Side-chain swaps in a nanobody against tRNA (cytidine(34)-2'-O)-methyltransferase

The target was tRNA (cytidine(34)-2'-O)-methyltransferase from Alphaproteobacteria: MVGSLIMRIALFQPGIPQNVGACIRLTACFGLGLDVIEPCSFPLNDKSLKRAALDYGSLSHLTRHDSWETFLKAPERVDGRLLLFTTKGATPFHRFSFEPGDTLLFGNESRGAPEEVHAAAHGRIVIPIRPEARSMNLATTAAMALGEALRQTGGFPEAG

The starting nanobody, numbered sequentially along the chain, was: QVQLQESGGGLVQAGGSLRLSCAVSGITVSNAMLYWYRQAPGKQRELVAIILKSDSTIYADSAKGRFTISRDNTKNTVYLQMDNLKPEDTAVYYCNATHDAKKYWGQGTQVTVSS

A model of the two together, with the target as the first chain:
Amino acid sequence: MVGSLIMRIALFQPGIPQNVGACIRLTACFGLGLDVIEPCSFPLNDKSLKRAALDYGSLSHLTRHDSWETFLKAPERVDGRLLLFTTKGATPFHRFSFEPGDTLLFGNESRGAPEEVHAAAHGRIVIPIRPEARSMNLATTAAMALGEALRQTGGFPEAG
Amino acid sequence: QVQLQESGGGLVQAGGSLRLSCAVSGITVSNAMLYWYRQAPGKQRELVAIILKSDSTIYADSAKGRFTISRDNTKNTVYLQMDNLKPEDTAVYYCNATHDAKKYWGQGTQVTVSS
Repeated sequence: MVGSLIMRIALFQPGIPQNVGACIRLTACFGLGLDVIEPCSFPLNDKSLKRAALDYGSLSHLTRHDSWETFLKAPERVDGRLLLFTTKGATPFHRFSFEPGDTLLFGNESRGAPEEVHAAAHGRIVIPIRPEARSMNLATTAAMALGEALRQTGGFPEAG
Repeated sequence: QVQLQESGGGLVQAGGSLRLSCAVSGITVSNAMLYWYRQAPGKQRELVAIILKSDSTIYADSAKGRFTISRDNTKNTVYLQMDNLKPEDTAVYYCNATHDAKKYWGQGTQVTVSS
């Protein structure tokens, strides 16, 4: 068994710094990796990220990728699955079987994910909402997805 | 049961060429994402090339311009054409297919490039 494989959140070209900051804090709370895939419409430097994360401590769990191709070449893609959260042809998240080492991928807040991202996804997942509702906030969606994935995989930290 | 079997590896002099094959059974290559990885002694397994269901291809920087991934849907086979080989290309090469959110690996084929 590969004991070092951990779950990750990946953000494809996020457009809102506050969502990135929230995901920085979220993944840090559970000891998980975070990938941010450029280009973004705001500066992706340490100062901007710490401000967006409300000066949350370390950014050591965050990896910045210059492009989609650079992300796909990363070592973490070897053993882990890439699971895109989307409304297009997707399985409801509560019916999908998550595994340790899955990367939960979220598209841009307004544009979603382009066809090249869909084409590389190993699975497509949706969080079902009422038909008349508009989309949820990116960070809220990521938190719900992570909660279910950690529940299934036994990935919550031990009570401390 | 899904099986992937690589072949075509061997010893070749620098500047030479090899064509790796990966015979796939249990799934159709047209419905899968297909990859070549390699692992040199003492190193982590690294991406070499991807061919997506759309036939779009992505290559590692070390492979661009020298290697070509392709597939033959009628033979259900994935290929890696490797040209202008260098000693640093020496590694075990692995075929991978991803279908229905499951990853499948071959057992690997050794490529050795002598200087």

Nothing here was measured in the lab; all structures and binding effects are computational predictions.

Trial 1. Engineered into the starting nanobody, Leu52Met and Thr98Ser were predicted to loosen binding greatly. Leu52 in CDR2 had rested against the target's Ala119 and Ala120, whereas methionine only grazed target Leu72. Ser98 in CDR3 kept threonine's contact with target His122, and the binder's Lys103 shifted from target Asp79 toward Val78 and His122. Losing leucine's fit against the two alanines may have been the larger cost, though the swaps were not tested separately.

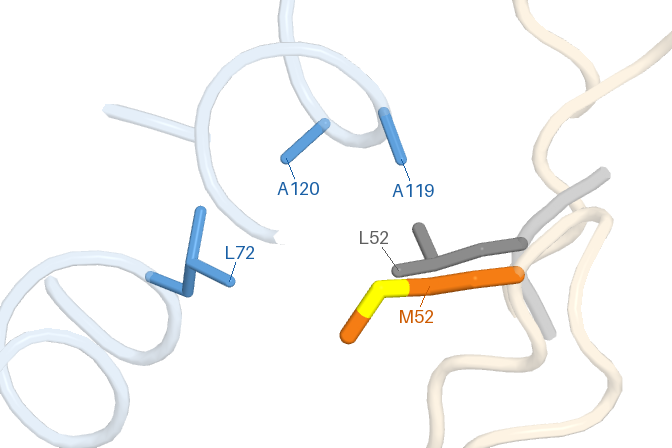
Leu52Met near target Leu72, Ala119 and Ala120, with the old side chain in gray, the new one in orange and target residues in blue. Only one of the repeated predictions is pictured each time, with dashes for its possible hydrogen bonds; the text follows the consensus of the predictions, so the two can differ.

Trial 2. Ile58Phe and Lys103Arg were evaluated next, and the result was a looser predicted binder than the parent sequence. Phe58 in CDR2 kept isoleucine's contact with target Glu69 and also reached Leu72. In CDR3, Lys103 had leaned on target Asp79, while arginine hydrogen-bonded to the backbone of target Val78 and Gly80 and lay against Arg81 and His122. Both positions gained contacts, so the contacts alone did not explain the decline.

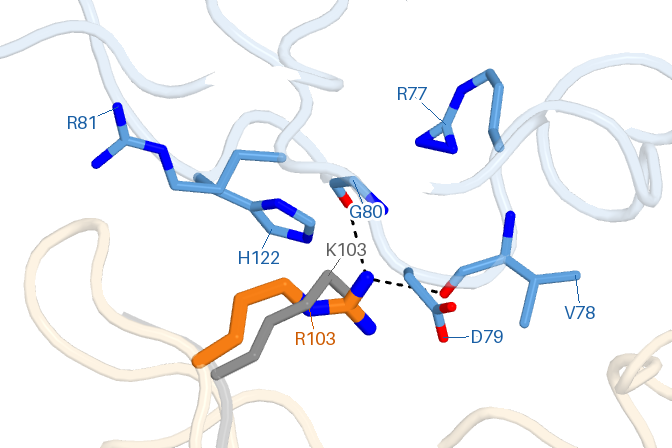
Lys103Arg with target Arg77 through Arg81 and His122.

Trial 3. With Tyr59Asp and Lys103Arg, predicted binding improved greatly, and this became the parent sequence. Arg103 again gave up target Asp79 for Arg81 and His122, this time hydrogen-bonding to the backbone of Arg77, Val78 and Gly80. Arginine's guanidinium group can donate to several carbonyls at once, which probably suited this turn from helix into loop. Asp59 in CDR2 kept tyrosine's backbone hydrogen bond to target Lys73, and the binder's Lys64 no longer sat near that like charge. Since arginine also appeared in trial 2, its partner mattered: Phe58 may have hurt, Asp59 may have helped, or both.

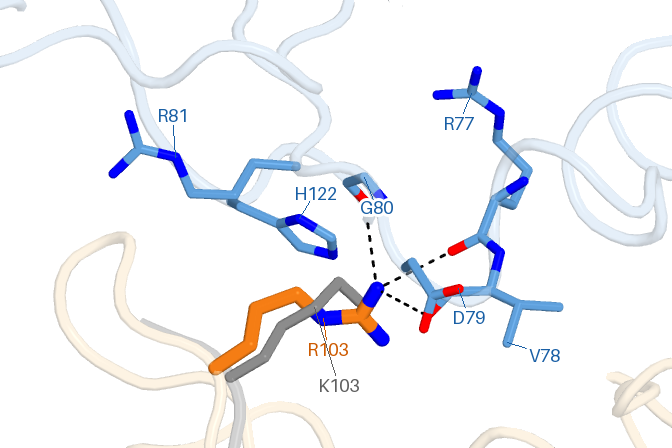
Lys103Arg beside target Arg77, Val78, Asp79, Gly80, Arg81 and His122.

Trial 4. Predicted affinity following Ala101Ser and Arg103Leu turned out much lower, and the complex could not be modelled reliably. Ala101 in CDR3 had touched target Phe96 and used its backbone to hydrogen-bond with target Arg81 and His122. Serine brought a hydroxyl to that spot, while leucine could supply none of Arg103's side-chain hydrogen bonds. Either change could have unsettled the loop.

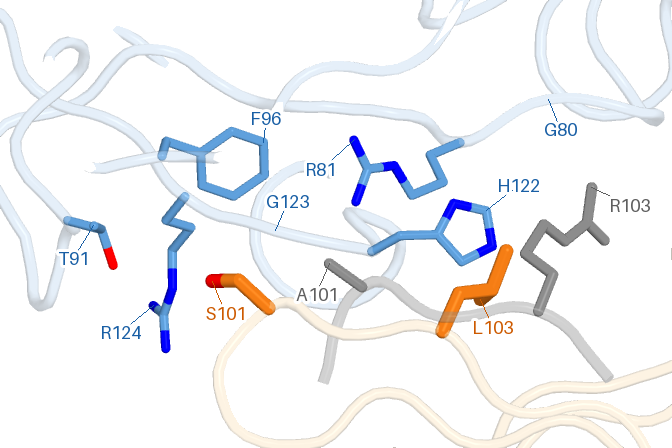
Arg103Leu and Ala101Ser among target Gly80, Arg81, Phe96, His122 and Gly123.

Trial 5. Carrying Lys53Leu and Asp59Tyr, the nanobody was predicted to be a stronger binder, and it became the parent sequence, with Arg103 retained. Lys53 in CDR2 had made no stable target contact, but Leu53 formed a backbone-to-backbone hydrogen bond with target Ala119. Leucine's side chain cannot make that bond, so it may have helped the loop settle into position. The restored Tyr59 kept the backbone bond to target Lys73. The binder's Lys64 regained a salt bridge with target Glu69, along with its closeness to the like-charged Lys73. Asp59 was evidently dispensable, at least alongside Leu53.

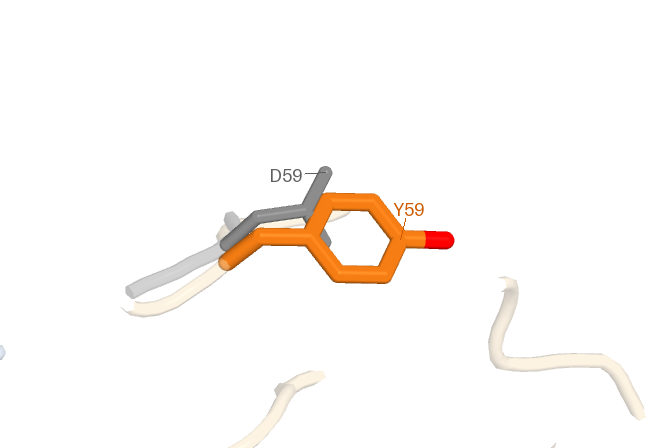
Asp59Tyr, with no target residue close enough to be drawn.

Trial 6. Next came Tyr59Pro and Arg103Tyr, which hurt predicted binding and shifted the nanobody on the target. Pro59 only brushed target Lys73, perhaps because its ring restricted the backbone that had hydrogen-bonded there. Tyr103 still lay against target Arg81 and His122 but lost all of arginine's hydrogen bonds. The binder's Met33 and Tyr35 let go of target His122, and its Leu52 left Ala120. New contacts from binder Met33, Ile50 and Thr98 apparently did not compensate.

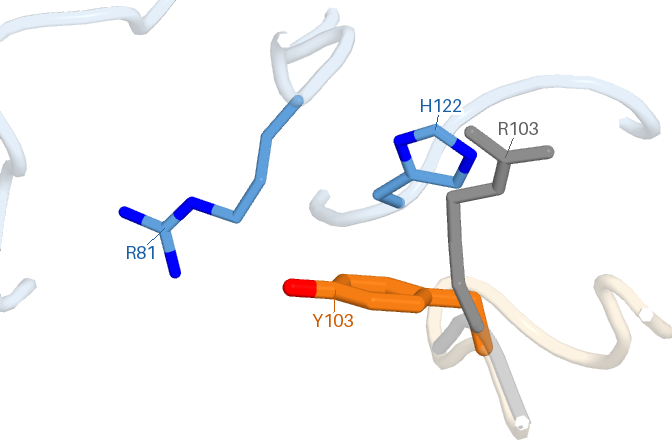
Arg103Tyr near target Arg81 and His122, with the old binder laid onto the new pose.

Trial 7. Introduced into the parent sequence, Leu53Tyr and Arg103Phe sharply loosened predicted binding. No trustworthy binding geometry emerged, so the new contacts were unknown. Phenylalanine had no side-chain donor to replace Arg103's bonds to the target backbone, and the bulkier Tyr53 may have disturbed the backbone pairing with target Ala119.

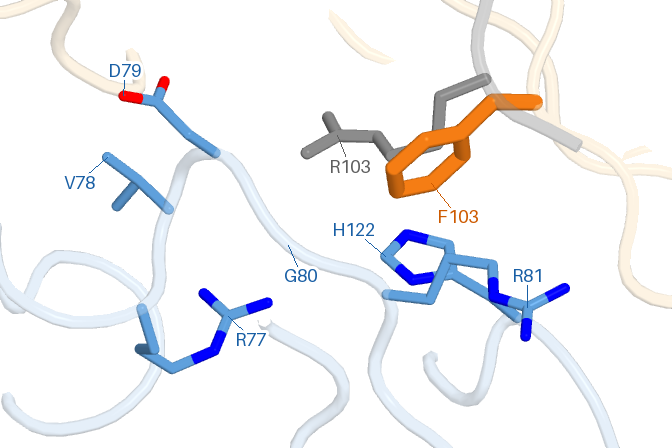
Arg103Phe beside target Arg77 through Arg81 and His122.

Trial 8. The pair under evaluation was Tyr35Thr and Ala101Leu, and it gave a far looser predicted binder than the parent sequence, with an uncertain placement. Tyr35 in CDR1 had hydrogen-bonded to target His122, and threonine's hydroxyl probably could not reach as far. Leucine also added branched bulk where Ala101 had sat close to target Phe96 and His122.

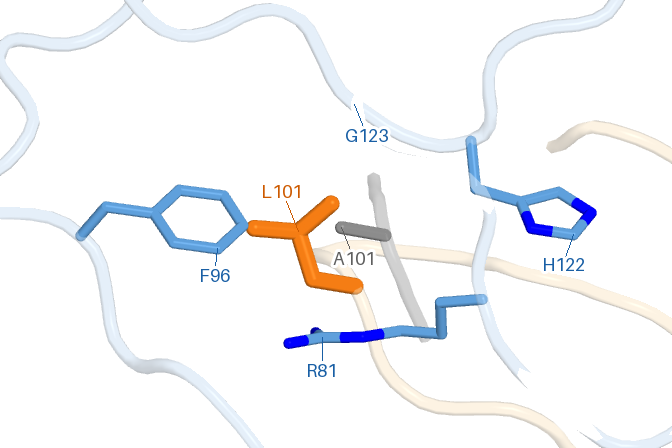
Ala101Leu with target Arg81, Phe96, His122 and Gly123.

Trial 9. With Ser54Ile and Ala101Tyr, modelled binding worsened considerably. Ile54 in CDR2 made firmer contact with target Ala119 than serine had. Tyr101 kept all of alanine's contacts and added target Gly123, so a large side chain could be accommodated there. However, the binder lost both Leu53's backbone bond to target Ala119 and Lys64's salt bridge with target Glu69. The added packing may have come at the expense of fit elsewhere.

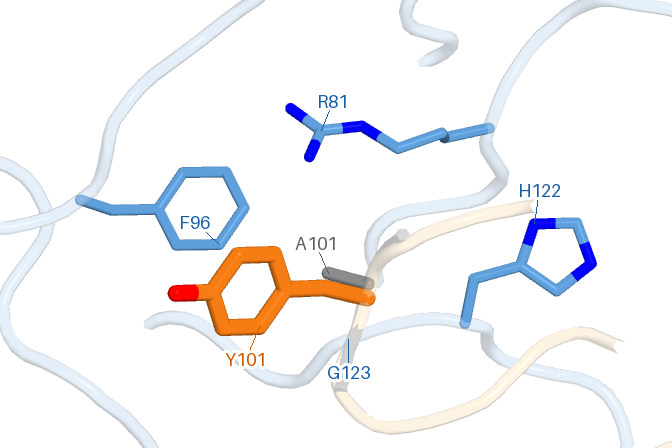
Ala101Tyr with target Arg81, Phe96, His122 and Gly123.

Trial 10. Computed affinity after Leu52Asp and Ala101Gln came out much lower, and the model gave no dependable arrangement of the two proteins. Leu52 had covered target Ala120, whose methyl group offers nothing to a carboxylate, so aspartate was probably costly to bury. Glutamine placed a long polar side chain near target Phe96, which may have added to the loss.

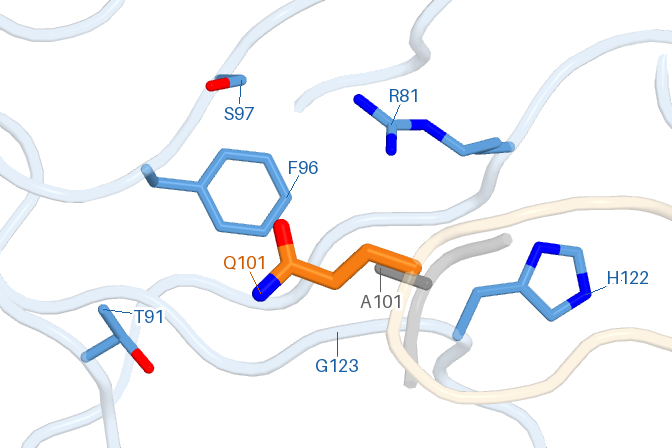
Ala101Gln near target Arg81, Phe96, His122 and Gly123, with the variant laid onto the earlier design's pose.

Trial 11. Carrying Met33Trp and Leu53Val, the nanobody was expected to bind far more weakly than the parent sequence, and it could not be placed with confidence. The flexible Met33 in CDR1 had fitted against target Ala120 and His122, where a rigid indole may have been too large. Valine branches right beside the backbone and might have strained position 53's pairing with target Ala119.

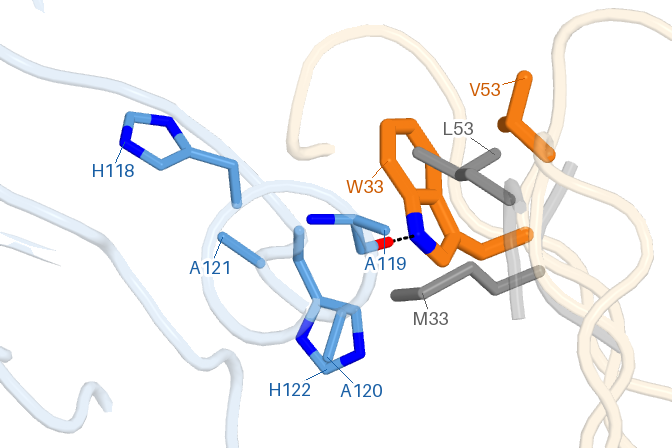
Met33Trp and Leu53Val beside target His118 through His122.

Trial 12. Now consider Ser54Trp and Arg103Asn, which badly hurt predicted binding and left the binding geometry unresolved. Ser54 had only skimmed target Ala119, and tryptophan may have crowded that edge. Asparagine can donate hydrogen bonds, but it was probably too short to span target Arg77, Val78 and Gly80 as Arg103 had.

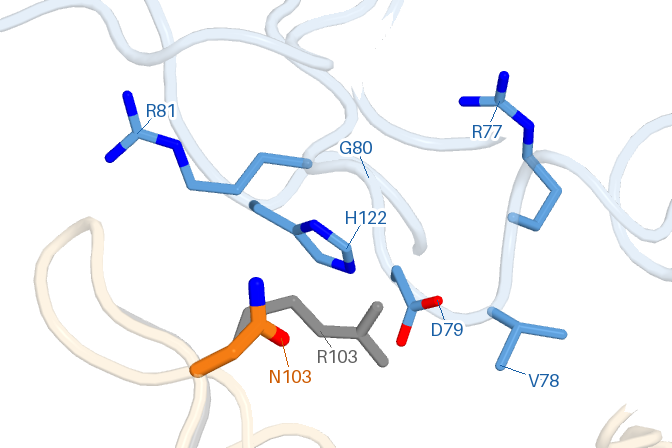
Arg103Asn near target Arg77 through Arg81 and His122, with the variant laid onto the earlier design's pose.

Trial 13. Built into the parent sequence, Tyr35Leu and Leu53Asn loosened predicted binding by a wide margin. Leu35 had no lasting target contact in place of tyrosine's hydrogen bond to His122. Asn53 lost the backbone bond to target Ala119 and only grazed it. The binder's Ile58 and Lys64 also came away from target Glu69, suggesting that the disturbance spread across the interface.

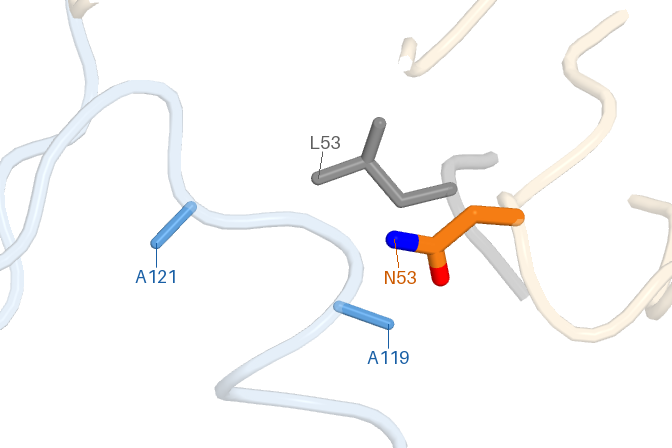
Leu53Asn beside target Ala119 and Ala121.

Trial 14. Tyr35Asp and Asp100Asn were evaluated together, yielding a much looser predicted binder than the parent sequence. Asp35 made only glancing contact with target His122, so a short polar group did not replace tyrosine. Asn100 in CDR3 lost aspartate's faint contact with the same histidine. The binder's Arg45 traded contact with target Val78 for a salt bridge to Asp79, while its Leu53 lost the bond to target Ala119 and its Ile58 left target Glu69.

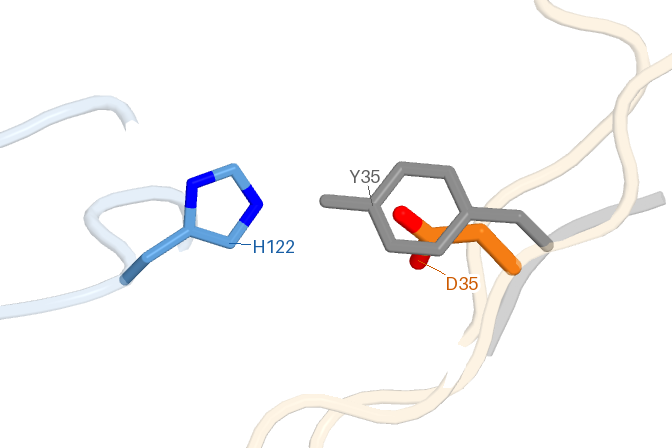
Tyr35Asp beside target His122.

Trial 15. With Tyr35Phe and Asp100Pro, predicted binding worsened markedly. Phe35 kept the ring but made no consistent target contact, pointing to tyrosine's hydroxyl as the link to target His122. Pro100 brushed that histidine much as aspartate had, though it may also have constrained CDR3, so the hydroxyl could not take all the blame. The binder again lost Leu53's bond to target Ala119 and Lys64's salt bridge to target Glu69.

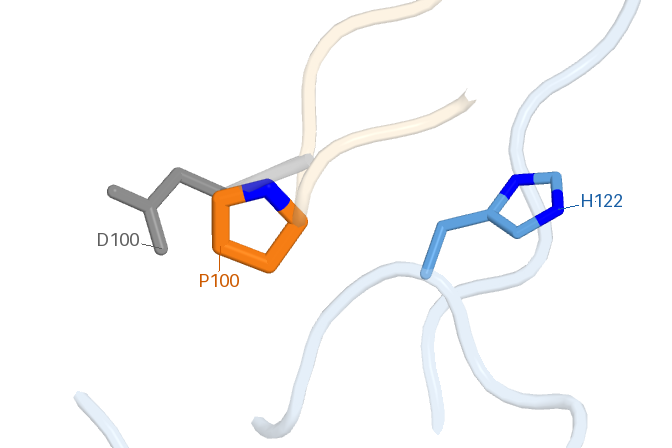
Asp100Pro beside target His122.

Trial 16. Predicted affinity following Leu52Asn and Thr98Leu turned out far lower, with no reliable model of the complex. Asparagine put a polar amide where Leu52 had covered target Ala120, and leucine added bulk where Thr98 had rested against target His122. Both were plausible mismatches, but their effects could not be separated.

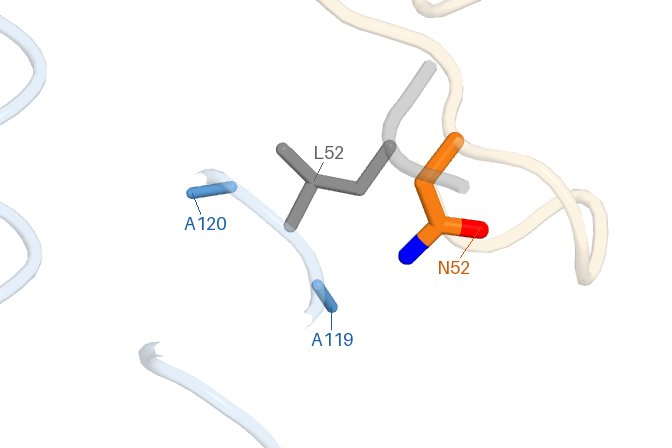
Leu52Asn near target Ala119 and Ala120, with the variant laid onto the earlier design's pose.

The best design overall came from trial 5 and differed from the start only by Lys53Leu and Lys103Arg. It had a confidently modelled interface and was predicted to bind far better than the starting nanobody: QVQLQESGGGLVQAGGSLRLSCAVSGITVSNAMLYWYRQAPGKQRELVAIILLSDSTIYADSAKGRFTISRDNTKNTVYLQMDNLKPEDTAVYYCNATHDAKRYWGQGTQVTVSS

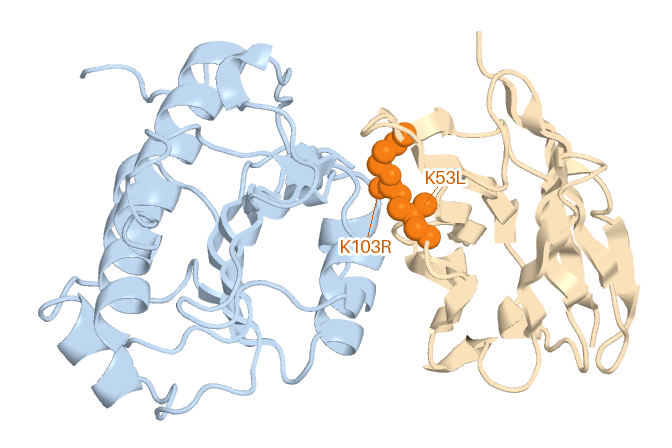
The whole final complex, with the target in pale blue, the binder in pale orange and the side chains that differ from the start as orange spheres.

So what did this target want? Every trial made two swaps, so preferences at single positions remain inferences. The predictions favored arginine at binder position 103, a long, multiple hydrogen-bond donor reaching the backbone of target Arg77, Val78 and Gly80. They also favored leucine at 53, with its backbone paired to target Ala119, and leucine at 52 covering target Ala120.

Target His122 was the hub. Around it, the predictions favored the binder's Tyr35 for its hydrogen bond, the flexible Met33 and compact Thr98 for packing, and Ala101 with its backbone bonds. Further along the interface, binder Ile58 met target Glu69 and Lys73, binder Lys64 and Asp61 formed salt bridges with those two residues respectively, and binder Tyr37 and Arg45 lay against target Val78. Position 59 bonded through its backbone and accepted either tyrosine or aspartate.

The predictions argued against shorter or aromatic replacements for Arg103, polar residues or methionine at 52, proline at 59, extra bulk at 33, 54, 58 or 98, and every replacement tried for Tyr35, Leu53 or Ala101. Overall, they favored preserving the hydrogen bonds around target Ala119, His122 and Arg77 through Arg81 over adding contact with bigger side chains.